The target was a bacterial HxlR family transcriptional regulator.

Target sequence: MSGTFELDHSRCPIEKTMHVIGGKWTFMILRDLFYGPKRFGELQNSLKGISPRTLSIRLKELEHEGIVLREIYSEIPPHVEYSLTEKGLSLRPIFDAMKNWGNAWDVLEMAEKK

Starting nanobody, numbered sequentially along the chain: QVQLVESGGGSAQPGGSLRLSCAVSGSLSGLHRAGWFRQAPGKQRELVARIYAYYGITNYADSVKGRFTISRDNGWNTVYLQSNSLKPEDSAVYYCNVAKFIRGEAGVDHYWGQGTQVTVSS

Predicted starting complex, target first:
């Protein structure tokens, strides 16, 4: 089947990736989880200004996308941990590239603290 | 598809040490974490320690913090539990555990060894 097709930006692989991991809170949750499993309260304390409701919604979205693994541990006391799935861990090269670029170009206030 | 065989159990005096080993064979594709659990007679199986493959971090039950250390070789062919300053309360059957990601799903499959007995004199 042949035809004239224009590239649809909604089908762009980069846009598809941004749909999943884009946004301030989603990106920050993923960044934190690359440093290890976290409980809800640990994520909330790390993500300055996030409400519990927003954090819960974002974690549920990431779980639905198969990026975040939510586990209940029946230790005493029982607790819930969030970690990255195999799919979530495969995002690491993207985060590494963003970190390297940010450090190399000193584009944000945070680089001034070094 | 993963087989786990524990060894290094036995008897110890209070304050003594034992080093448990878990030989891991089979496919480690999708390895999420390994751990040690224990079960005393009439008690539920409880987590002792775990180590995550990607993150390189460890977690310990409060009852063993500072006394037990989980580790592994570079290839994950052996997972260790160094058990120091042993107490009679540490007496139990110790089980090795591996959790692997389920391909295409958010979740893990668990694999268990047969267990090795640790007995600490009272």
């Amino acid at each position: 089947m042949s035809g004239t097709f224009e590239l649809d930006h909604s089908r762009c692989p980069i846009e598809k990736t941004m749909h999943v991991i884009g946004g301030k809170w989603t990106f920050m949750i993923l960044r934190d989880l690359f440093y290890g499993p976290k409980r809800f309260g640990e994520l909330q304390n790390s993500l300055k200004g996030i409400s519990p409701r927003t954090l819960s919604i974002r974690l549920k979205e990431l779980e639905h996308e198969g990026i975040v693994l939510r586990e209940i541990y029946s230790e005493i006391p029982p607790h819930v941990e969030y970690s990255l799935t195999e799919k979530g861990l495969s995002l690491r090269p993207i985060f590494d590239a963003m970190k390297n670029w940010g450090n190399a170009w000193d584009v944000l206030e945070m680089a001034e603290k070094k | 598809q993963v087989q786990l065989v524990e060894s290094g159990g036995g008897s110890a005096q209070p304050g003594g040490s034992l080093r448990l080993s878990c030989a891991v064979s089979g496919s480690l594709s999708g390895l999420h974490r390994a751990g040690w659990f224990r079960q005393a007679p009439g008690k539920q199986r409880e987590l002792v320690a775990r180590i995550y493959a990607y993150y390189g971090i460890t977690n310990y039950a409060d009852s063993v913090k500072g006394r037990f250390t989980i580790s592994r070789d570079n290839g994950w062919n052996t997972v260790y539990l160094q058990s120091n300053s042993l107490k009679p309360e540490d007496s139990a059957v110790y089980y090795c555990n591996v959790a692997k990601f389920i391909r295409g799903e958010a979740g893990v499959d668990h694999y268990w060894g047969q267990g090795t007995q640790v007995t600490v004199s009272s």

All the structures and effects described here came from computational prediction, not from measurement.

The G30S mutation was predicted to help binding. In the binder's CDR1, Gly30 had only grazed the target's Glu86, whereas serine offered a hydroxyl that hydrogen-bonded to it. The binder's Ala106 also came to rest against the target's Glu63. The gain may have come from the new bond, or simply from having a small side chain where there had been none. This mutant became the template.

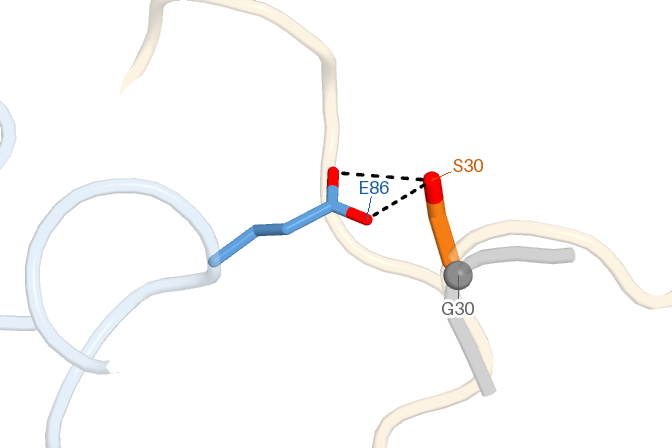
G30S beside the target's Glu86, with the old side chain in gray, the new one in orange and target residues in blue. Each close-up shows one of several predicted models, with close polar atoms joined by dashes; the text goes by what most predictions agree on, which may be fewer bonds.

So here's the deal with R33D: it was predicted to bind far worse than the template. Arg33, in CDR1, had formed a salt bridge with the target's Glu71 and leaned against its Tyr73. The mutant could not be placed reliably on the target, so its contacts were unknown. Most likely, swapping a long positive side chain for a short negative one turned attraction to Glu71 into repulsion. Arginine stayed.

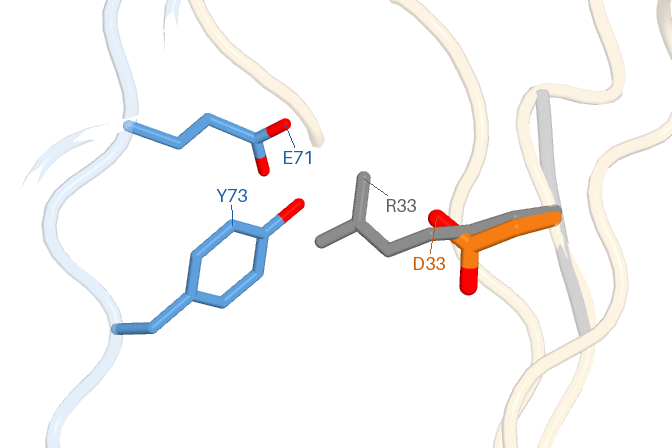
R33D laid onto the template's pose, with the target's Glu71 and Tyr73.

With I57E installed, the nanobody was expected to be a weaker binder. Position 57 in CDR2 only skimmed the target's Tyr35, Gly36 and Pro37 with either residue, and the binder's Tyr55 actually added a contact with the target's Ser83. The contacts therefore did not explain the decline, although a carboxylate may have been poorly suited to that largely nonpolar patch. The mutation was dropped.

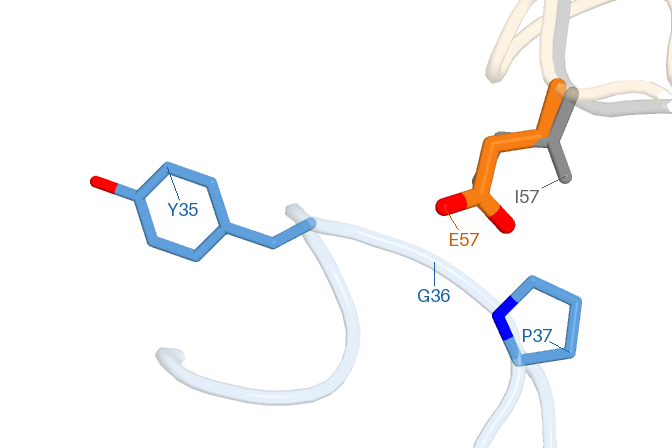
I57E near the target's Tyr35, Gly36 and Pro37.

Taken on its own, R50Q appeared neutral for predicted binding. Arg50 in CDR2 had lain against the target's Tyr73 and made salt bridges to its Glu75 and Glu81. Glutamine gave up those bridges and just brushed Tyr73, while the binder's His32 picked up a contact with the target's Leu69. Exposed ion pairs often earn little because water competes for both charges, which may be why these proved dispensable. The template kept its arginine.

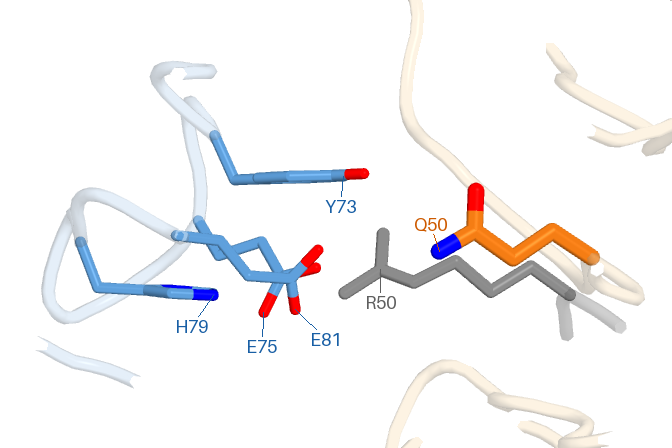
R50Q with the target's Tyr73, Glu75, His79 and Glu81.

The G107W mutation hurt predicted binding badly. Gly107 in CDR3 had sat at the very edge of contact with the target's Leu69, and with tryptophan there the prediction gave no trustworthy arrangement of the complex. A large indole might seem a good partner for leucine, but there was probably no room for it, or the loop could not keep its shape. Glycine was retained.

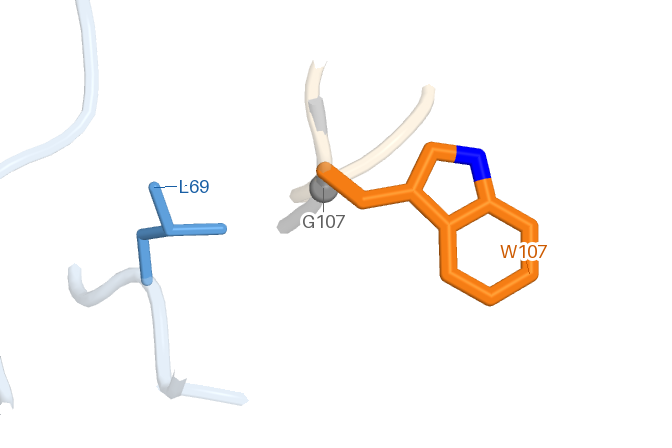
G107W next to the target's Leu69.

As for the F101L mutant, it was predicted to bind about as well as the template. Phe101 in CDR3 had covered the target's Thr85, Glu86 and Leu89, and the smaller leucine still reached Thr85 and Glu86. Elsewhere, the binder's Val108 met the target's Glu71, while Arg50 lost its bridge to the target's Glu81 and Ala106 left the target's Glu63. A hydrophobic side chain apparently sufficed here without being aromatic. The template was unchanged.

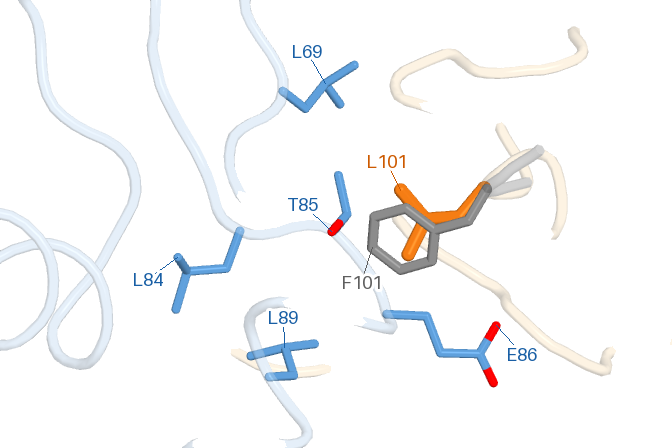
F101L with the target's Leu69, Leu84, Thr85, Glu86 and Leu89.

Carrying S30R, the nanobody was a poorer binder in the prediction. Arginine beside the target's Glu86 might have been expected to form a salt bridge, but it merely lay against that residue, and the serine's hydrogen bond was gone. The binder's Ala106 also lost touch with the target's Glu63. The long side chain perhaps fitted too awkwardly to make use of its charge, and serine stayed.

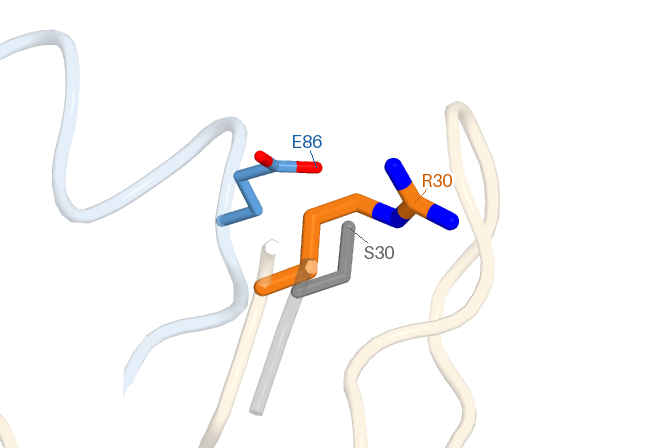
S30R beside the target's Glu86.

Taken together, R33K and Y55M appeared to strongly disfavor binding in the model. Lys33 kept the salt bridge to the target's Glu71 and hydrogen-bonded to its Tyr73. The CDR2 position changed much more. Tyr55 had hydrogen-bonded to the target's backbone at Leu33 and Leu84 while nestling against Phe34, Tyr35, Gly36 and Pro37, and methionine kept only the Tyr35 contact. The binder's His32 gained a hydrogen bond to Glu71, and its Ala106 left the target's Glu63. Losing the tyrosine looked the likelier cause, but this pair could not establish that. Neither mutation was kept.

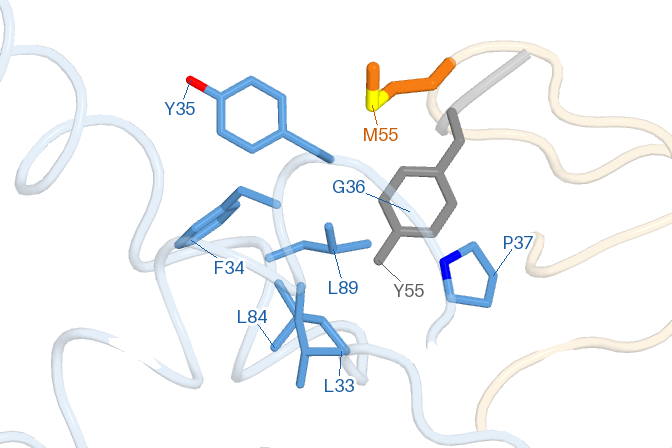
Y55M with the target's Leu33, Phe34, Tyr35, Gly36, Pro37, Leu84 and Leu89.

The Y52N mutation was predicted to weaken binding. Tyr52 in CDR2 had rested on the target's Pro37 and hydrogen-bonded to its Tyr73 and Glu81. Asparagine can make hydrogen bonds too, but it was presumably too short, as it held no lasting contact with the target. New contacts from the binder's His32 to the target's Leu69 and Glu71 did not make up the difference, so tyrosine remained.

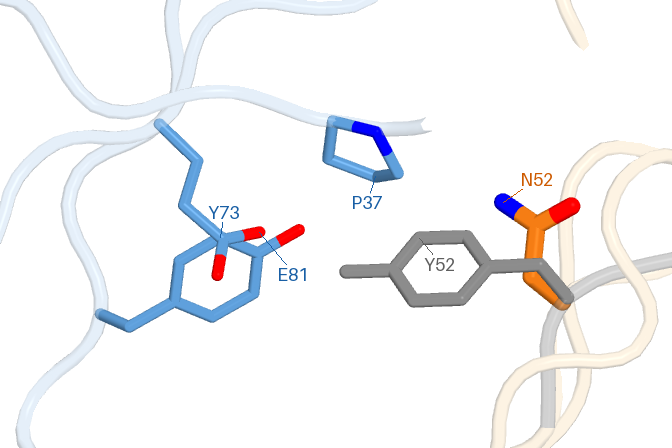
Y52N with the target's Pro37, Tyr73 and Glu81.

Here's how L31I went: it was predicted to bind better. Neither leucine nor isoleucine at this CDR1 position touched the target consistently, and the only change in contacts was that the binder's Arg50 lost its bridge to the target's Glu81. That did not account for the gain. Isoleucine branches closer to the backbone and might have steadied the loop, though that was only a guess. This mutant became the new template.

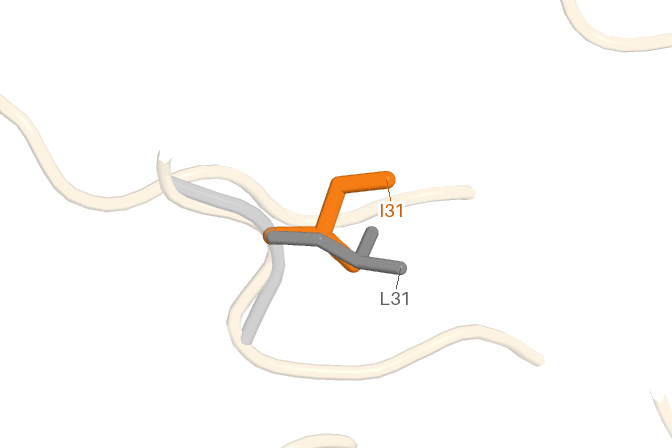
L31I, with no target residue close enough to be drawn.

With E105T and G107A installed, the nanobody was expected to be an equivalent binder. In CDR3, Glu105 had lightly brushed the target's Thr85, and threonine did the same while also grazing the target's Gly66. Ala107, like the glycine before it, was only marginally in contact with the target's Leu69. Position 107 thus seemed to accept a methyl group, at least in this pairing, where it had not accepted an indole. Neither mutation was carried forward.

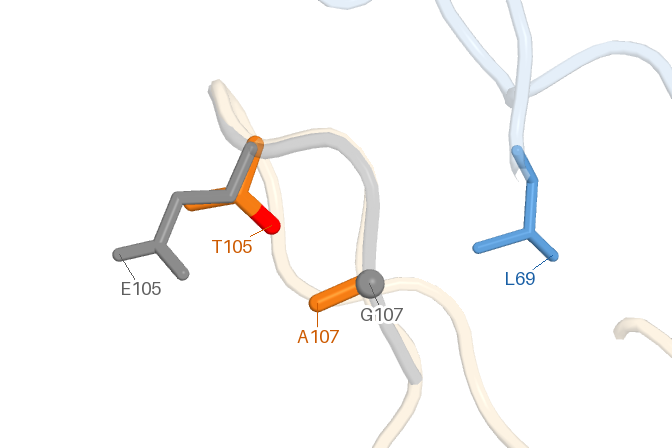
E105T and G107A, with the target's Leu69.

By itself, L28T appeared to disfavor binding in the prediction. This CDR1 position had no persistent contact with the target before or after. The binder's His32 gained a contact with the target's Leu69, and its Ala106 lost the one with the target's Glu63, which offered no clear explanation. The leucine may have helped support the loop from within, and it was kept.

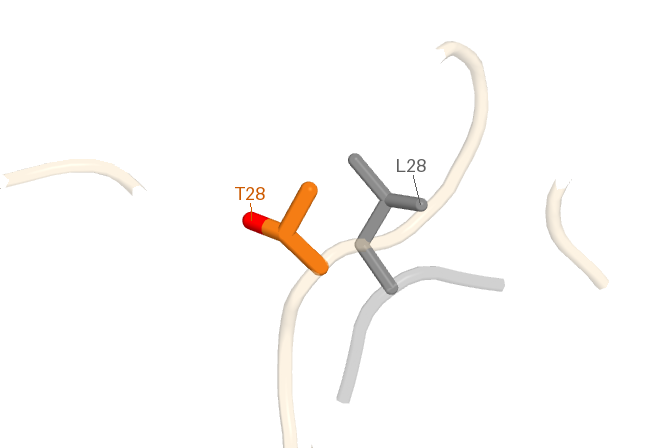
L28T, with no target residue near enough to show.

The S29L and T58I pair was neutral for predicted binding. Position 29 in CDR1 and position 58 in CDR2 both stayed clear of the target, with the old residues and the new. The added hydrophobic bulk apparently had nothing on the target to bury itself against. The template stayed as it was.

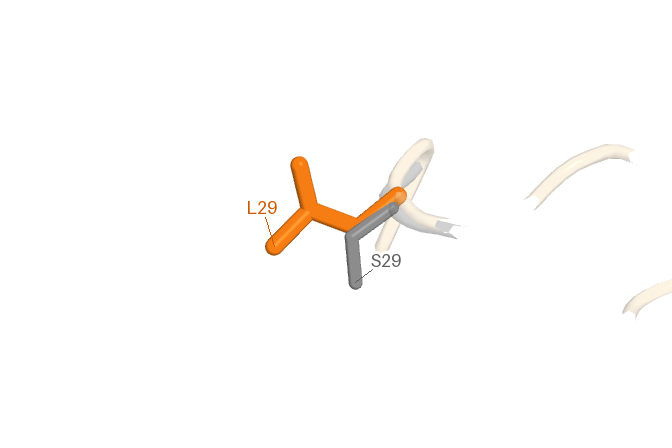
S29L, with no target residue within drawing range.

The story with S30V was that it bound about the same in the model. Valine could not make the serine's hydrogen bond and only skimmed the target's Glu86, while the binder's His32 gained a contact with the target's Leu69. That argued against the bond being essential. Since serine had beaten both glycine and arginine, and valine matched it, a compact side chain may have been what mattered. Serine stayed in the template.

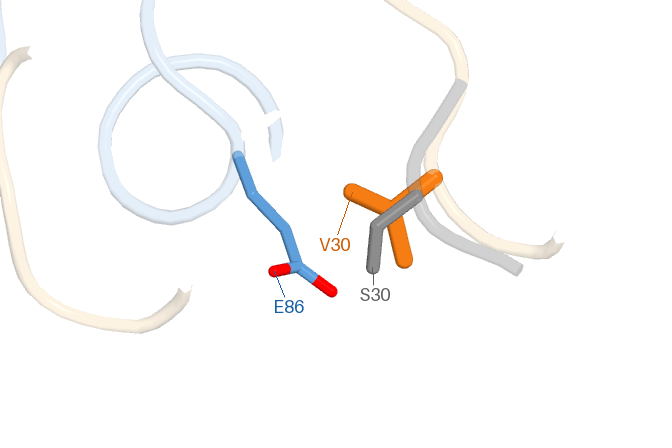
S30V beside the target's Glu86.

With S29L and H110D in place, the nanobody was predicted to be a superior binder. Leu29 again stayed away from the target. In CDR3, His110 had grazed the target's Glu71, and aspartate made no regular contact at all. The gains lay nearby: the binder's His32 hydrogen-bonded to Glu71, and both it and Val108 settled against the target's Leu69. The loops may have shifted subtly. S29L had done nothing noticeable in its earlier pairing, which hinted at H110D, but neither was tested alone. Both went into the template.

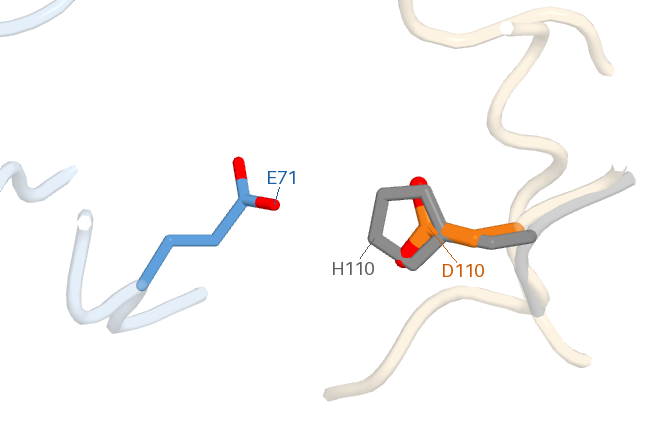
H110D near the target's Glu71.

In combination, S30G and Y55L appeared to disfavor predicted binding by a wide margin. Gly30 gave up the hydrogen bond to the target's Glu86. Leu55 touched only the target's Tyr35, losing the tyrosine's backbone bonds to Leu33 and Leu84 and its contacts with Phe34, Gly36, Pro37 and Ser83. The binder's Tyr54 gained a contact with Phe34, but its Ala106 and Val108 came away from the target's Glu63 and Leu69. Because S30G undid an earlier gain, both mutations could have contributed, and both were discarded.

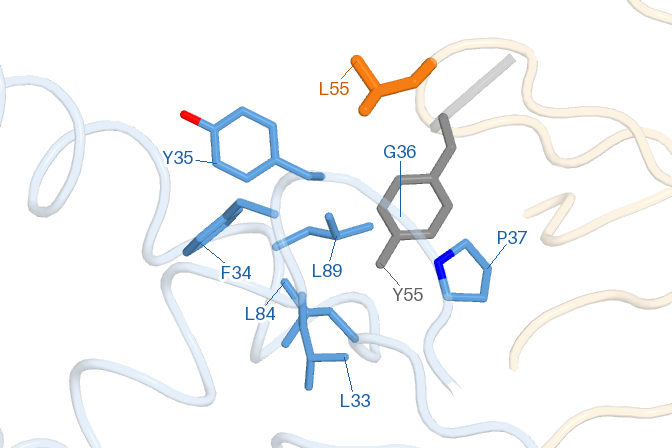
Y55L with the target's Leu33, Phe34, Tyr35, Gly36, Pro37, Leu84 and Leu89.

The T58I mutation, now alone, made no real difference to predicted binding. Neither threonine nor isoleucine at this CDR2 position engaged the target, consistent with the neutral result alongside S29L. The template kept threonine.

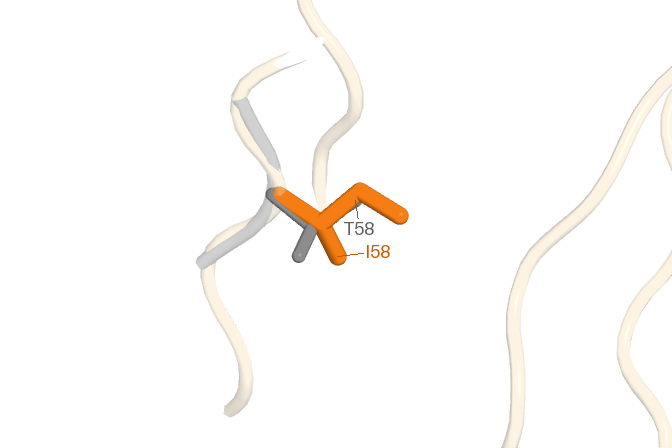
T58I, with no target residue close enough to appear.

And here's the deal with Y55I: it was predicted to bind far worse. Like methionine and leucine, isoleucine touched only the target's Tyr35 and had no hydroxyl to offer the backbone at Leu33 and Leu84. The binder's Tyr54 gained contact with the target's Phe34, including a backbone hydrogen bond, while Ala106 and Val108 lost their contacts with the target's Glu63 and Leu69. This mutant isolated position 55 and suggested that hydrophobicity alone could not replace the tyrosine's reach, flat ring and hydroxyl. The mutation was not kept.

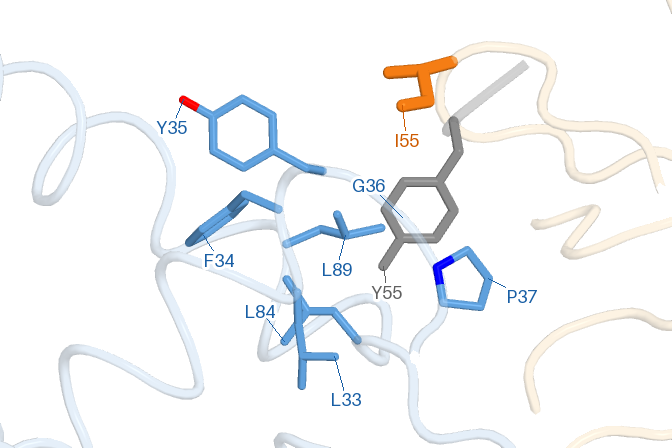
Y55I with the target's Leu33, Phe34, Tyr35, Gly36, Pro37, Leu84 and Leu89.

The best design overall carried S29L, G30S, L31I and H110D. It was predicted to bind far better than the starting nanobody, although its interface was modelled with only moderate confidence.

Final sequence: QVQLVESGGGSAQPGGSLRLSCAVSGSLLSIHRAGWFRQAPGKQRELVARIYAYYGITNYADSVKGRFTISRDNGWNTVYLQSNSLKPEDSAVYYCNVAKFIRGEAGVDDYWGQGTQVTVSS

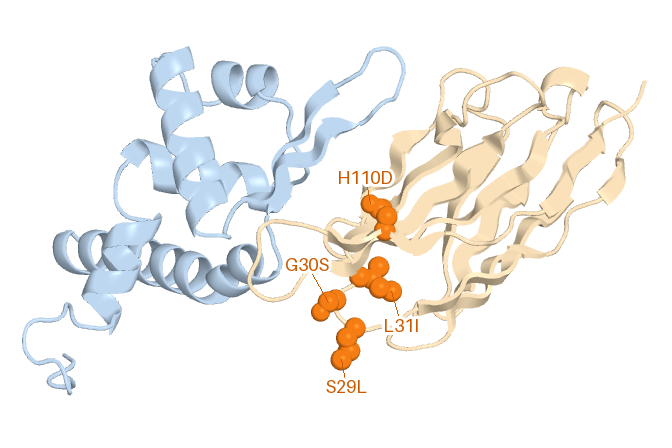
The whole final complex, with the target in pale blue, the binder in pale orange and the side chains that differ from the start as orange spheres.

For this target, the predictions favored an interface built on CDR2 tyrosines and a positive charge in CDR1. The binder's Tyr55 lay along the target's Phe34 to Pro37 stretch and bonded to the backbone at Leu33 and Leu84, and every mutant lacking it fared far worse. The binder's Tyr52 linked the target's Pro37, Tyr73 and Glu81, and its Arg33 paired with the target's Glu71. The binder's Tyr54 met the target's Leu89 and Arg92, but was never mutated, so its importance was untested.

Around that core, the predictions favored serine or valine at binder position 30, facing the target's Glu86, and accepted phenylalanine or leucine at 101 and arginine or glutamine at 50. They also favored Ile31 and the Leu29 and Asp110 pair, probably through indirect effects. The things to avoid in the binder were an aliphatic residue at 55, a short polar one at 52, acidic residues at 33 or 57, bulky ones at 30 or 107, and threonine in place of Leu28.